# A minibinder at the surface of acireductone dioxygenase

Our target was acireductone dioxygenase from Puccinia graminis f. sp. tritici.

Target sequence: MRAYIYDEESQLSPQDEHESSQSVSKQELEKLGVLYWSIDSIDQVNSIAIQRDYKNRDQIICSPQAMGDIYQQKLDTFFEEHLHEDEEIRWVVEGSGYFDVRDQTDQRWVRIKVEKGDLLVLPPGIFHRFTVDKDNYIKAMRLFKDEPKWVALNRSTESESNPYRKAYIEQVGKAMTMGAF

Starting binder sequence: GLHITASLLRRVIERVIEEFGEGKEVLKEVAREILDQLAGIDPDDEEAVQRLFYRLIRLASFYDVKPEEVRAIARELQ

The predicted pose of the binder on its target:
């Protein structure tokens, strides 16, 4: 897994790398509330699931073959900036893709390139988006703490006022204060 | 609401494959996997049956079969 500030080059598609010269460390991601592990085995995934109380799971495939005619519509939907009221937990079983999360200024994107073995956790209330790379294929395990609400809340005046968004902003503010100085 | 028994869930899964599976081979594979899991649990374990129903809804939704479409099938077959 590697992370970097997203290059806003207007001539590139969302599925291009958009890699700027500014890399983002694991510790910088942790200050945003984003966690990751690089793990090769289901046993390690199960250990983390027990530790973090992930009670359910499934597997999904995002590709033209798996989705047929709805593939591009689903990609467009996933790439619309949104938040969830639950953790988003994904373990990459095969393939690769991009998770973009807003940085501490809420002005830039941090692009996280995920590949086989990457387990990524996004906190409730973080604005983010997803796409695949130009290989157009990712198989991921989804993990869940509880029965999730299934709601992607697109960025709007309403979602910016969401209680989980407000809690996230407060939590990030504390993390930046302790680490900023 | 809906009372999802093991017998009802089995019929719902079979109908989802029939109505929505054309051109969605992965959806059919996942639905059959849920069907196999259902066969392996105690049919009187209502909580386990309910968890498999929610798994079906989550997976179907990911492949653009709306939760209400699955629930409508369940109501019809109830």
């Amino acid at each position: 897994m590697r992370a970097y500030i997203y290059d806003e080059e207007s001539q590139l598609s969302p599925q291009d790398e958009h890699e700027s010269s500014q890399s983002v460390s694991k510790q910088e991601l942790e200050k945003l509330g984003v966690l990751y592990w690089s793990i090769d085995s289901i046993d390690q995934v199960n250990s983390i699931a027990i530790q973090r109380d992930y009670k359910n799971r499934d597997q999904i495939i995002c590709s033209p073959q798996a989705m047929g005619d709805i593939y591009q519509q689903k990609l467009d939907t996933f790439f619309e900036e949104h938040l969830h009221e639950d953790e988003e937990i994904r373990w990459v079983v095969e393939g690769s893709g991009y998770f973009d999360v807003r940085d501490q200024t809420d002005q830039r994107w941090v692009r996280i390139k995920v590949e086989k073995g990457d387990l990524l956790v996004l906190p409730p209330g973080i604005f983010h988006r997803f796409t695949v790379d130009k290989d157009n294929y990712i198989k991921a395990m989804r993990l869940f703490k509880d029965e999730p609400k299934w709601v992607a809340l697109n960025r709007s005046t309403e979602s910016e006022s969401n209680p989980y968004r407000k809690a996230y902003i407060e939590q990030v503010g504390k993390a930046m204060t302790m680490g900023a100085f | 609401g809906l009372h999802i028994t093991a017998s009802l869930l089995r019929r719902v899964i079979e109908r989802v494959i029939e109505e929505f599976g054309e051109g969605k081979e992965v959806l059919k594979e996942v639905a059959r996997e849920i069907l196999d899991q259902l066969a392996g649990i105690d049919p009187d374990d209502e909580e386990a049956v309910q968890r498999l129903f929610y798994r079906l809804i989550r997976l179907a939704s990911f492949y653009d079969v709306k939760p209400e479409e699955v629930r409508a099938i369940a109501r019809e077959l109830q």

Every binding outcome here was computed from predicted structures, and nothing was measured.

## Along the target's strands

We began with binder valine 30 to leucine, in helix 2. In this variant, the binder's predicted hold on the target was about the same. Val30 had made no steady contact, and the longer leucine only grazed target Gln59. A few contacts shifted in helix 3, but the starting design remained our template, the best design so far and the basis for the next variant.

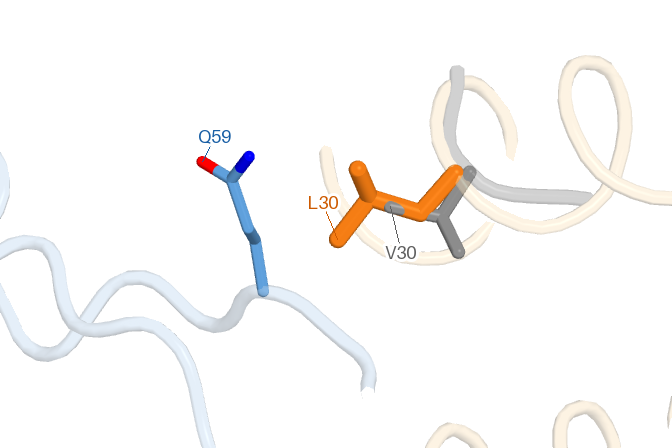
Binder valine 30 to leucine near target Gln59, with the old side chain in gray, the new one in orange and the target in blue. The close-ups each come from a single predicted structure, whose polar contacts are dashed; only those that persist from model to model count as bonds in the text.

Next came two substitutions in helix 3, leucine 59 to tyrosine and tyrosine 63 to glutamine. This variant was predicted to bind far less strongly. Binder Leu59 had rested against target Asp58, while binder Tyr63 had touched target Met67 and hydrogen-bonded to the backbone of target Ile61. The variant could not be placed reliably, and we could not divide the blame between its substitutions.

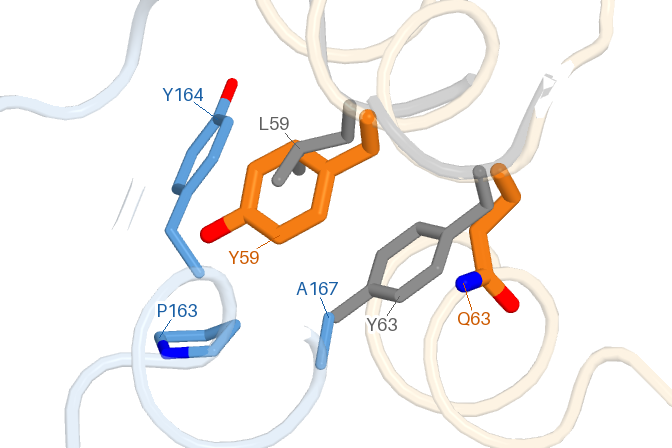
Binder leucine 59 to tyrosine and tyrosine 63 to glutamine, with the old binder overlaid on the new pose and target Pro163, Tyr164 and Ala167 drawn.

What about leucine 59 to tryptophan, on its own? In simulations of the complex, this variant bound far less favorably than the template. No dependable arrangement emerged. Both aromatic replacements had now fared badly, which suggested that the space beside target Asp58 was too tight for a large ring.

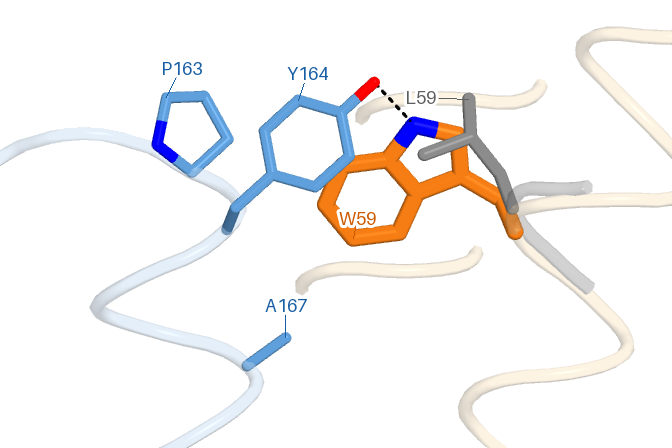
Binder leucine 59 to tryptophan, with the old binder overlaid on the new pose and target Pro163, Tyr164 and Ala167 drawn.

With tyrosine 54 to arginine, also in helix 3, the binder's computed hold was essentially unchanged. Tyrosine had leaned on target Glu147 and hydrogen-bonded to it. Arginine kept the packing and made a salt bridge, and binder Arg58 gained a bridge to the same glutamate. Apparently one polar partner served about as well as another, and we kept tyrosine.

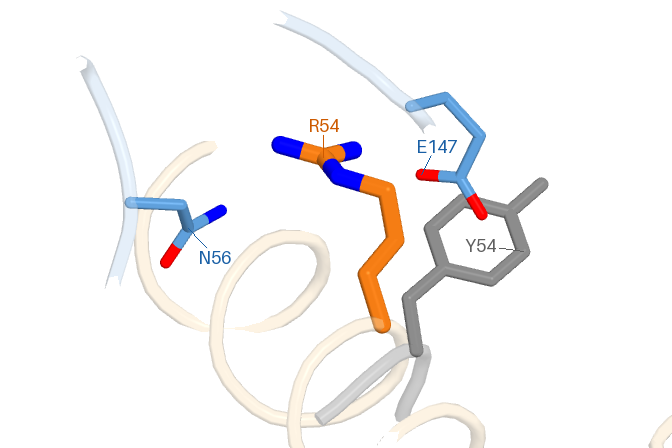
Binder tyrosine 54 to arginine, with target Asn56 and Glu147.

One helical turn along, the arginine 58 to valine variant was expected to bind less strongly. The binder's arginine had stretched across target Phe144, Pro148 and Trp150, whereas the valine variant had no trustworthy placement. Arginine offers a long, partly hydrophobic surface as well as a charge, and valine probably lacked the reach to replace it.

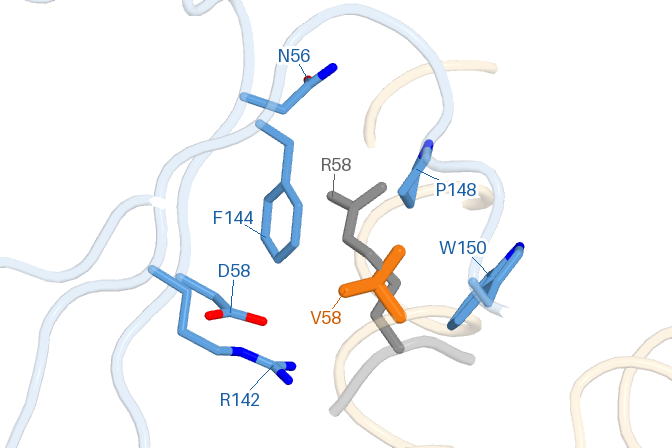
Binder arginine 58 to valine, with target Asn56, Asp58, Arg142, Phe144, Pro148 and Trp150.

Then valine 30 to leucine returned, paired with leucine 59 to valine. In the modelled complex, this variant bound more favorably than the template. Binder Leu30 brushed target Gln59 and Ile60, binder Val59 kept the contact with target Asp58, and binder Arg58 gained a hydrogen bond to the backbone of target Arg57.

Since Leu30 alone had made little difference, the smaller residue at 59 plausibly let helix 3 settle better, though it may have needed Leu30 to do so. Both substitutions entered the template.

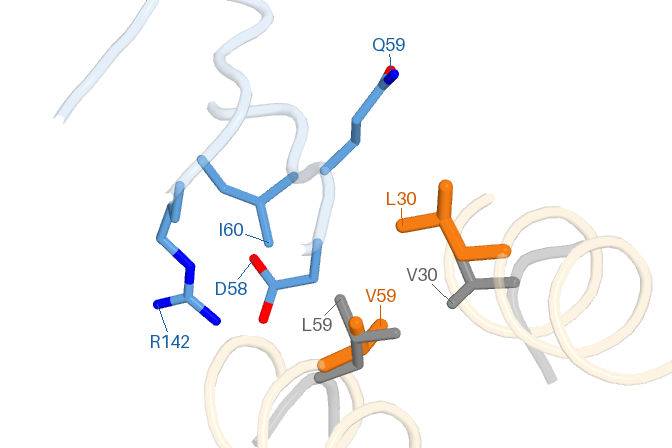
Binder valine 30 to leucine and leucine 59 to valine, with target Asp58, Gln59, Ile60 and Arg142.

## Helix 3 opposite target Arg57 and Glu147

On that template came tyrosine 54 to lysine together with arginine 58 to valine. The binder's predicted hold was far weaker. Its Tyr54 had lain against target Glu147. Its Arg58 had bonded to the backbone of target Arg57, paired with target Asp58 and covered the target's aromatic patch. The new placement was uncertain. Losing Arg58 had hurt before, but we could not isolate the lysine's share.

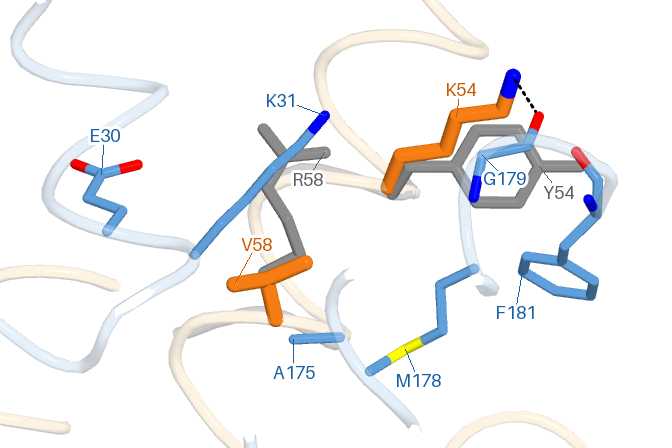
Binder tyrosine 54 to lysine and arginine 58 to valine, with the old binder overlaid on the new pose and target Glu30, Lys31, Ala175, Met178, Gly179 and Phe181 drawn.

The arginine 55 to alanine variant was predicted to bind far less strongly. Binder Arg55 had packed along target Arg57 and Asp58 and hydrogen-bonded to the backbone of the former. With alanine, the binder found no convincing position. A methyl group cannot make that bond and offers little packing surface, so the arginine had probably served as an anchor.

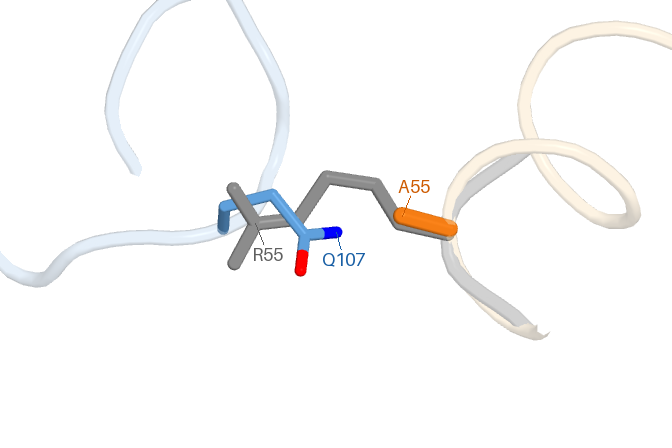
Binder arginine 55 to alanine, with the old binder overlaid on the new pose and target Gln107 drawn.

## Binder positions 61 and 30

Further along helix 3 came serine 61 to tyrosine. In simulations, this variant bound about as favorably as the template. Serine had only skimmed target Lys74, while the tyrosine ring lay against target Trp150. The added contact brought no evident benefit, so serine stayed.

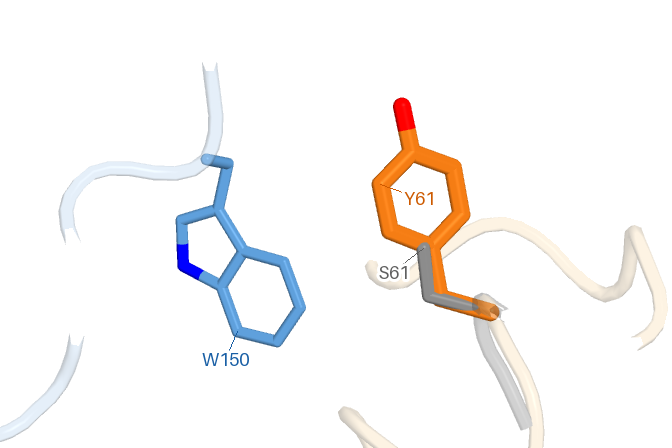
Binder serine 61 to tyrosine, with target Trp150.

Back in helix 2, leucine 30 to glutamine left the binder's modelled hold much the same. Leucine's light contacts gave way to a hydrogen bond with the backbone of target Gln59. Binder Arg51 also gained hydrogen bonds, but binder Arg55 lost its bond to target Arg57 and its packing against target Asp58. The gains and losses may have cancelled, and the template kept leucine.

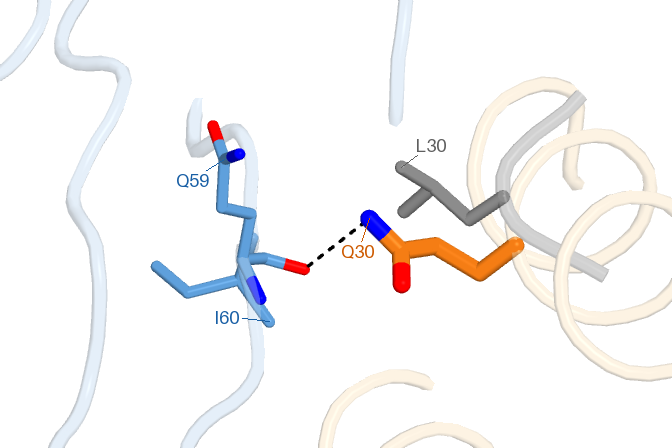
Binder leucine 30 to glutamine, with target Gln59 and Ile60.

The serine 61 to aspartate variant was expected to bind more strongly, and it became the template. The contacts did not explain this: aspartate, like serine, hardly reached target Lys74, and binder Arg58 lost its packing against target Trp150. One possibility was a longer-range attraction between the new negative charge and that lysine.

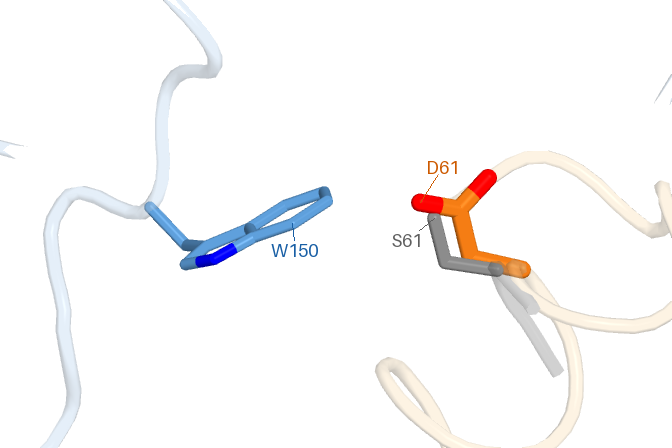
Binder serine 61 to aspartate, with target Trp150.

## Facing the target's helical residues

Now we came to valine 26 to glycine, in helix 2. In the computed complex, this variant bound far more favorably than the template. Valine had sat against target Ile61 and Ala66. Glycine instead made a backbone-to-backbone hydrogen bond with Ala66, and neighboring binder Glu25 made such bonds with target Gln65 and Ala66 while also packing against Gln65.

Why would removing a side chain help? Most likely the valine had held the two backbones apart, and glycine let them meet. We carried Gly26 forward.

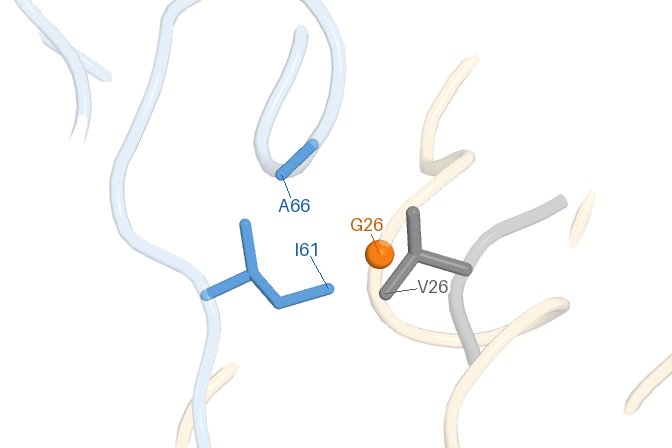
Binder valine 26 to glycine, with target Ile61 and Ala66.

With phenylalanine 62 to methionine, in helix 3, the binder's predicted hold was weaker. Both residues touched target Ile60, Met67 and Phe78, and both hydrogen-bonded through their backbone to target Lys74. Flexible methionine may have filled this hydrophobic site less well than a rigid ring. Binder Arg58 also lost contact with target Phe144 and came near the like charge of target Arg142, which could have added to the cost.

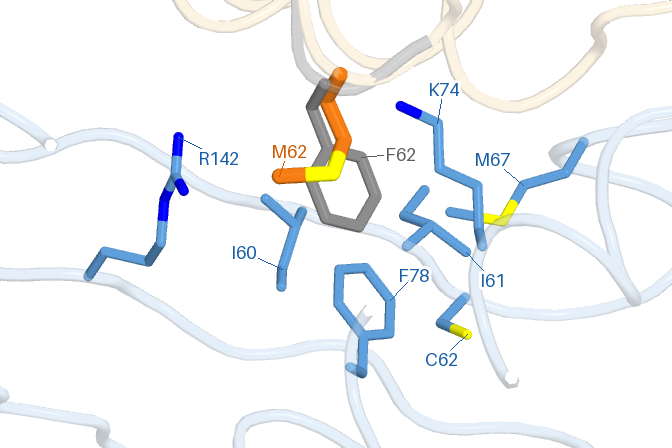
Binder phenylalanine 62 to methionine, with target Ile60, Ile61, Cys62, Met67, Lys74, Phe78 and Arg142.

The aspartate 61 to lysine variant was computed to bind far less strongly. Aspartate had made only a glancing contact with target Lys74, and the lysine variant had no reliable pose to inspect. Still, charge offered a reading that fitted everything tried here: near a target lysine, negative did best, neutral serine and tyrosine tied, and positive fared badly.

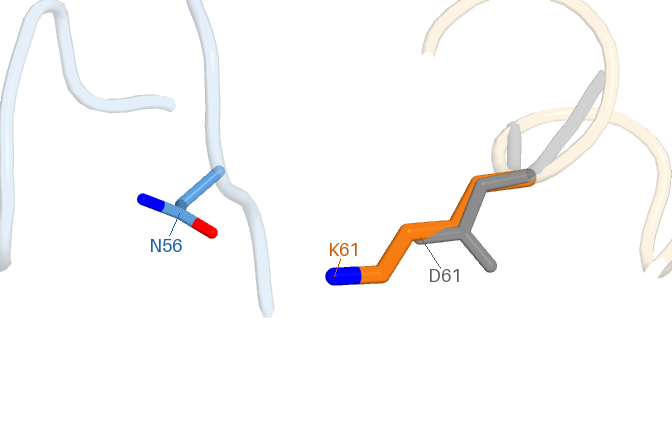
Binder aspartate 61 to lysine, with the old binder overlaid on the new pose and target Asn56 drawn.

## Around target Lys139 and Arg142

Next was glutamate 29 to leucine, in helix 2. In simulations, this variant bound about as favorably as the template. Glutamate had packed against target Ile61 and formed a salt bridge with target Lys139, while leucine merely grazed Ile61. The bridge seemed dispensable, perhaps because binder Glu33 also paired with that lysine. The template kept glutamate.

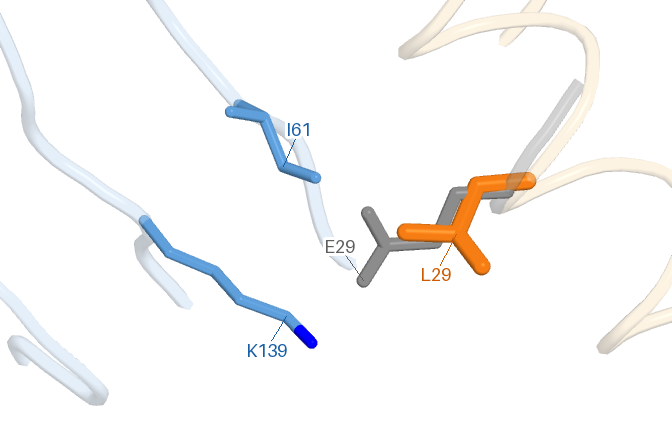
Binder glutamate 29 to leucine, with target Ile61 and Lys139.

When leucine 30 to glutamate was combined with tyrosine 54 to arginine, the binder's modelled hold was weaker. In this template, binder Leu30 had lain along target Gln59, Ile60 and Ile61, and glutamate kept only Gln59. Binder Arg54 formed a salt bridge with target Glu147, but binder Glu33 lost its bridge to target Lys139. Arg54 had been neutral earlier, so suspicion fell on the glutamate, although it was never tested alone.

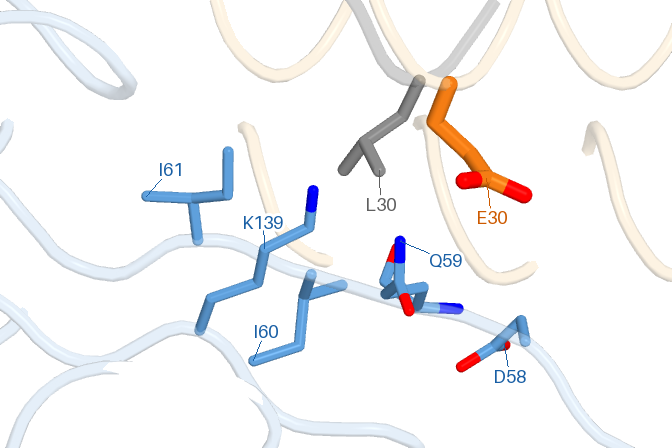
Binder leucine 30 to glutamate, with target Asp58, Gln59, Ile60, Ile61 and Lys139.

The phenylalanine 62 to glutamate variant was predicted to bind less strongly. Glutamate still touched target Ile60 and gained salt bridges with target Lys74 and Arg142, but it gave up target Met67 and Phe78. Binder Asp64 also lost its own bridge to Lys74. The new charge pairs apparently could not repay the lost hydrophobic packing, and phenylalanine stayed.

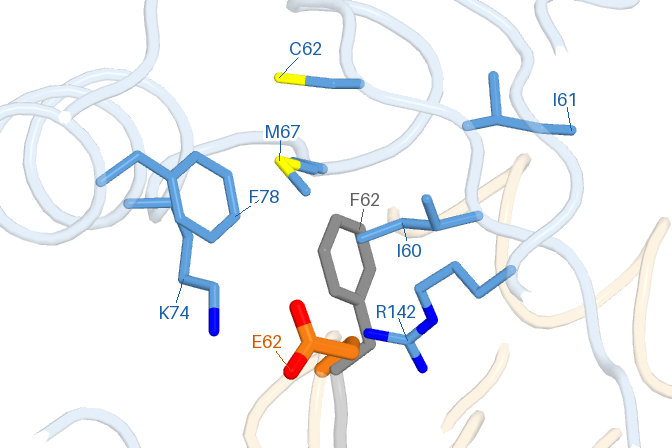
Binder phenylalanine 62 to glutamate, with target Ile60, Ile61, Cys62, Met67, Lys74, Phe78 and Arg142.

## The whole interface

The best design in the series carried valine 26 to glycine, valine 30 to leucine, leucine 59 to valine and serine 61 to aspartate. It was predicted to bind far better than the start, with a confidently modelled interface.

Final binder sequence: GLHITASLLRRVIERVIEEFGEGKEGLKELAREILDQLAGIDPDDEEAVQRLFYRLIRVADFYDVKPEEVRAIARELQ

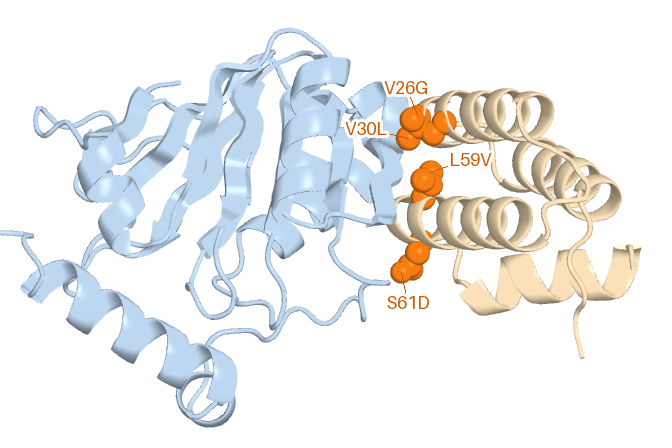
The final complex, with the target in pale blue, the binder in pale orange and the side chains that differ from the start as orange spheres.

So what did this target want from a binder? In helix 3, the predictions favored long arginines at 55 and 58, reaching the backbone of target Arg57, with binder Arg58 also covering target Phe144, Pro148 and Trp150. They favored phenylalanine at binder position 62 against target Ile60, Met67 and Phe78, a compact side chain at 59 and a negative charge at 61. In helix 2, they favored glycine at 26, where the backbones could meet. Binder Leu30 and Tyr63 added packing, though their individual worth was less clear, and positions 29 and 54 each tolerated a different side chain.

The predictions argued against shortening either of those binder arginines, or placing a large ring at 59, lysine at 61, methionine or glutamate at 62, and possibly glutamate at 30. Extra hydrogen bonds or salt bridges did not by themselves ensure better predicted binding, especially when existing packing was given up to make them.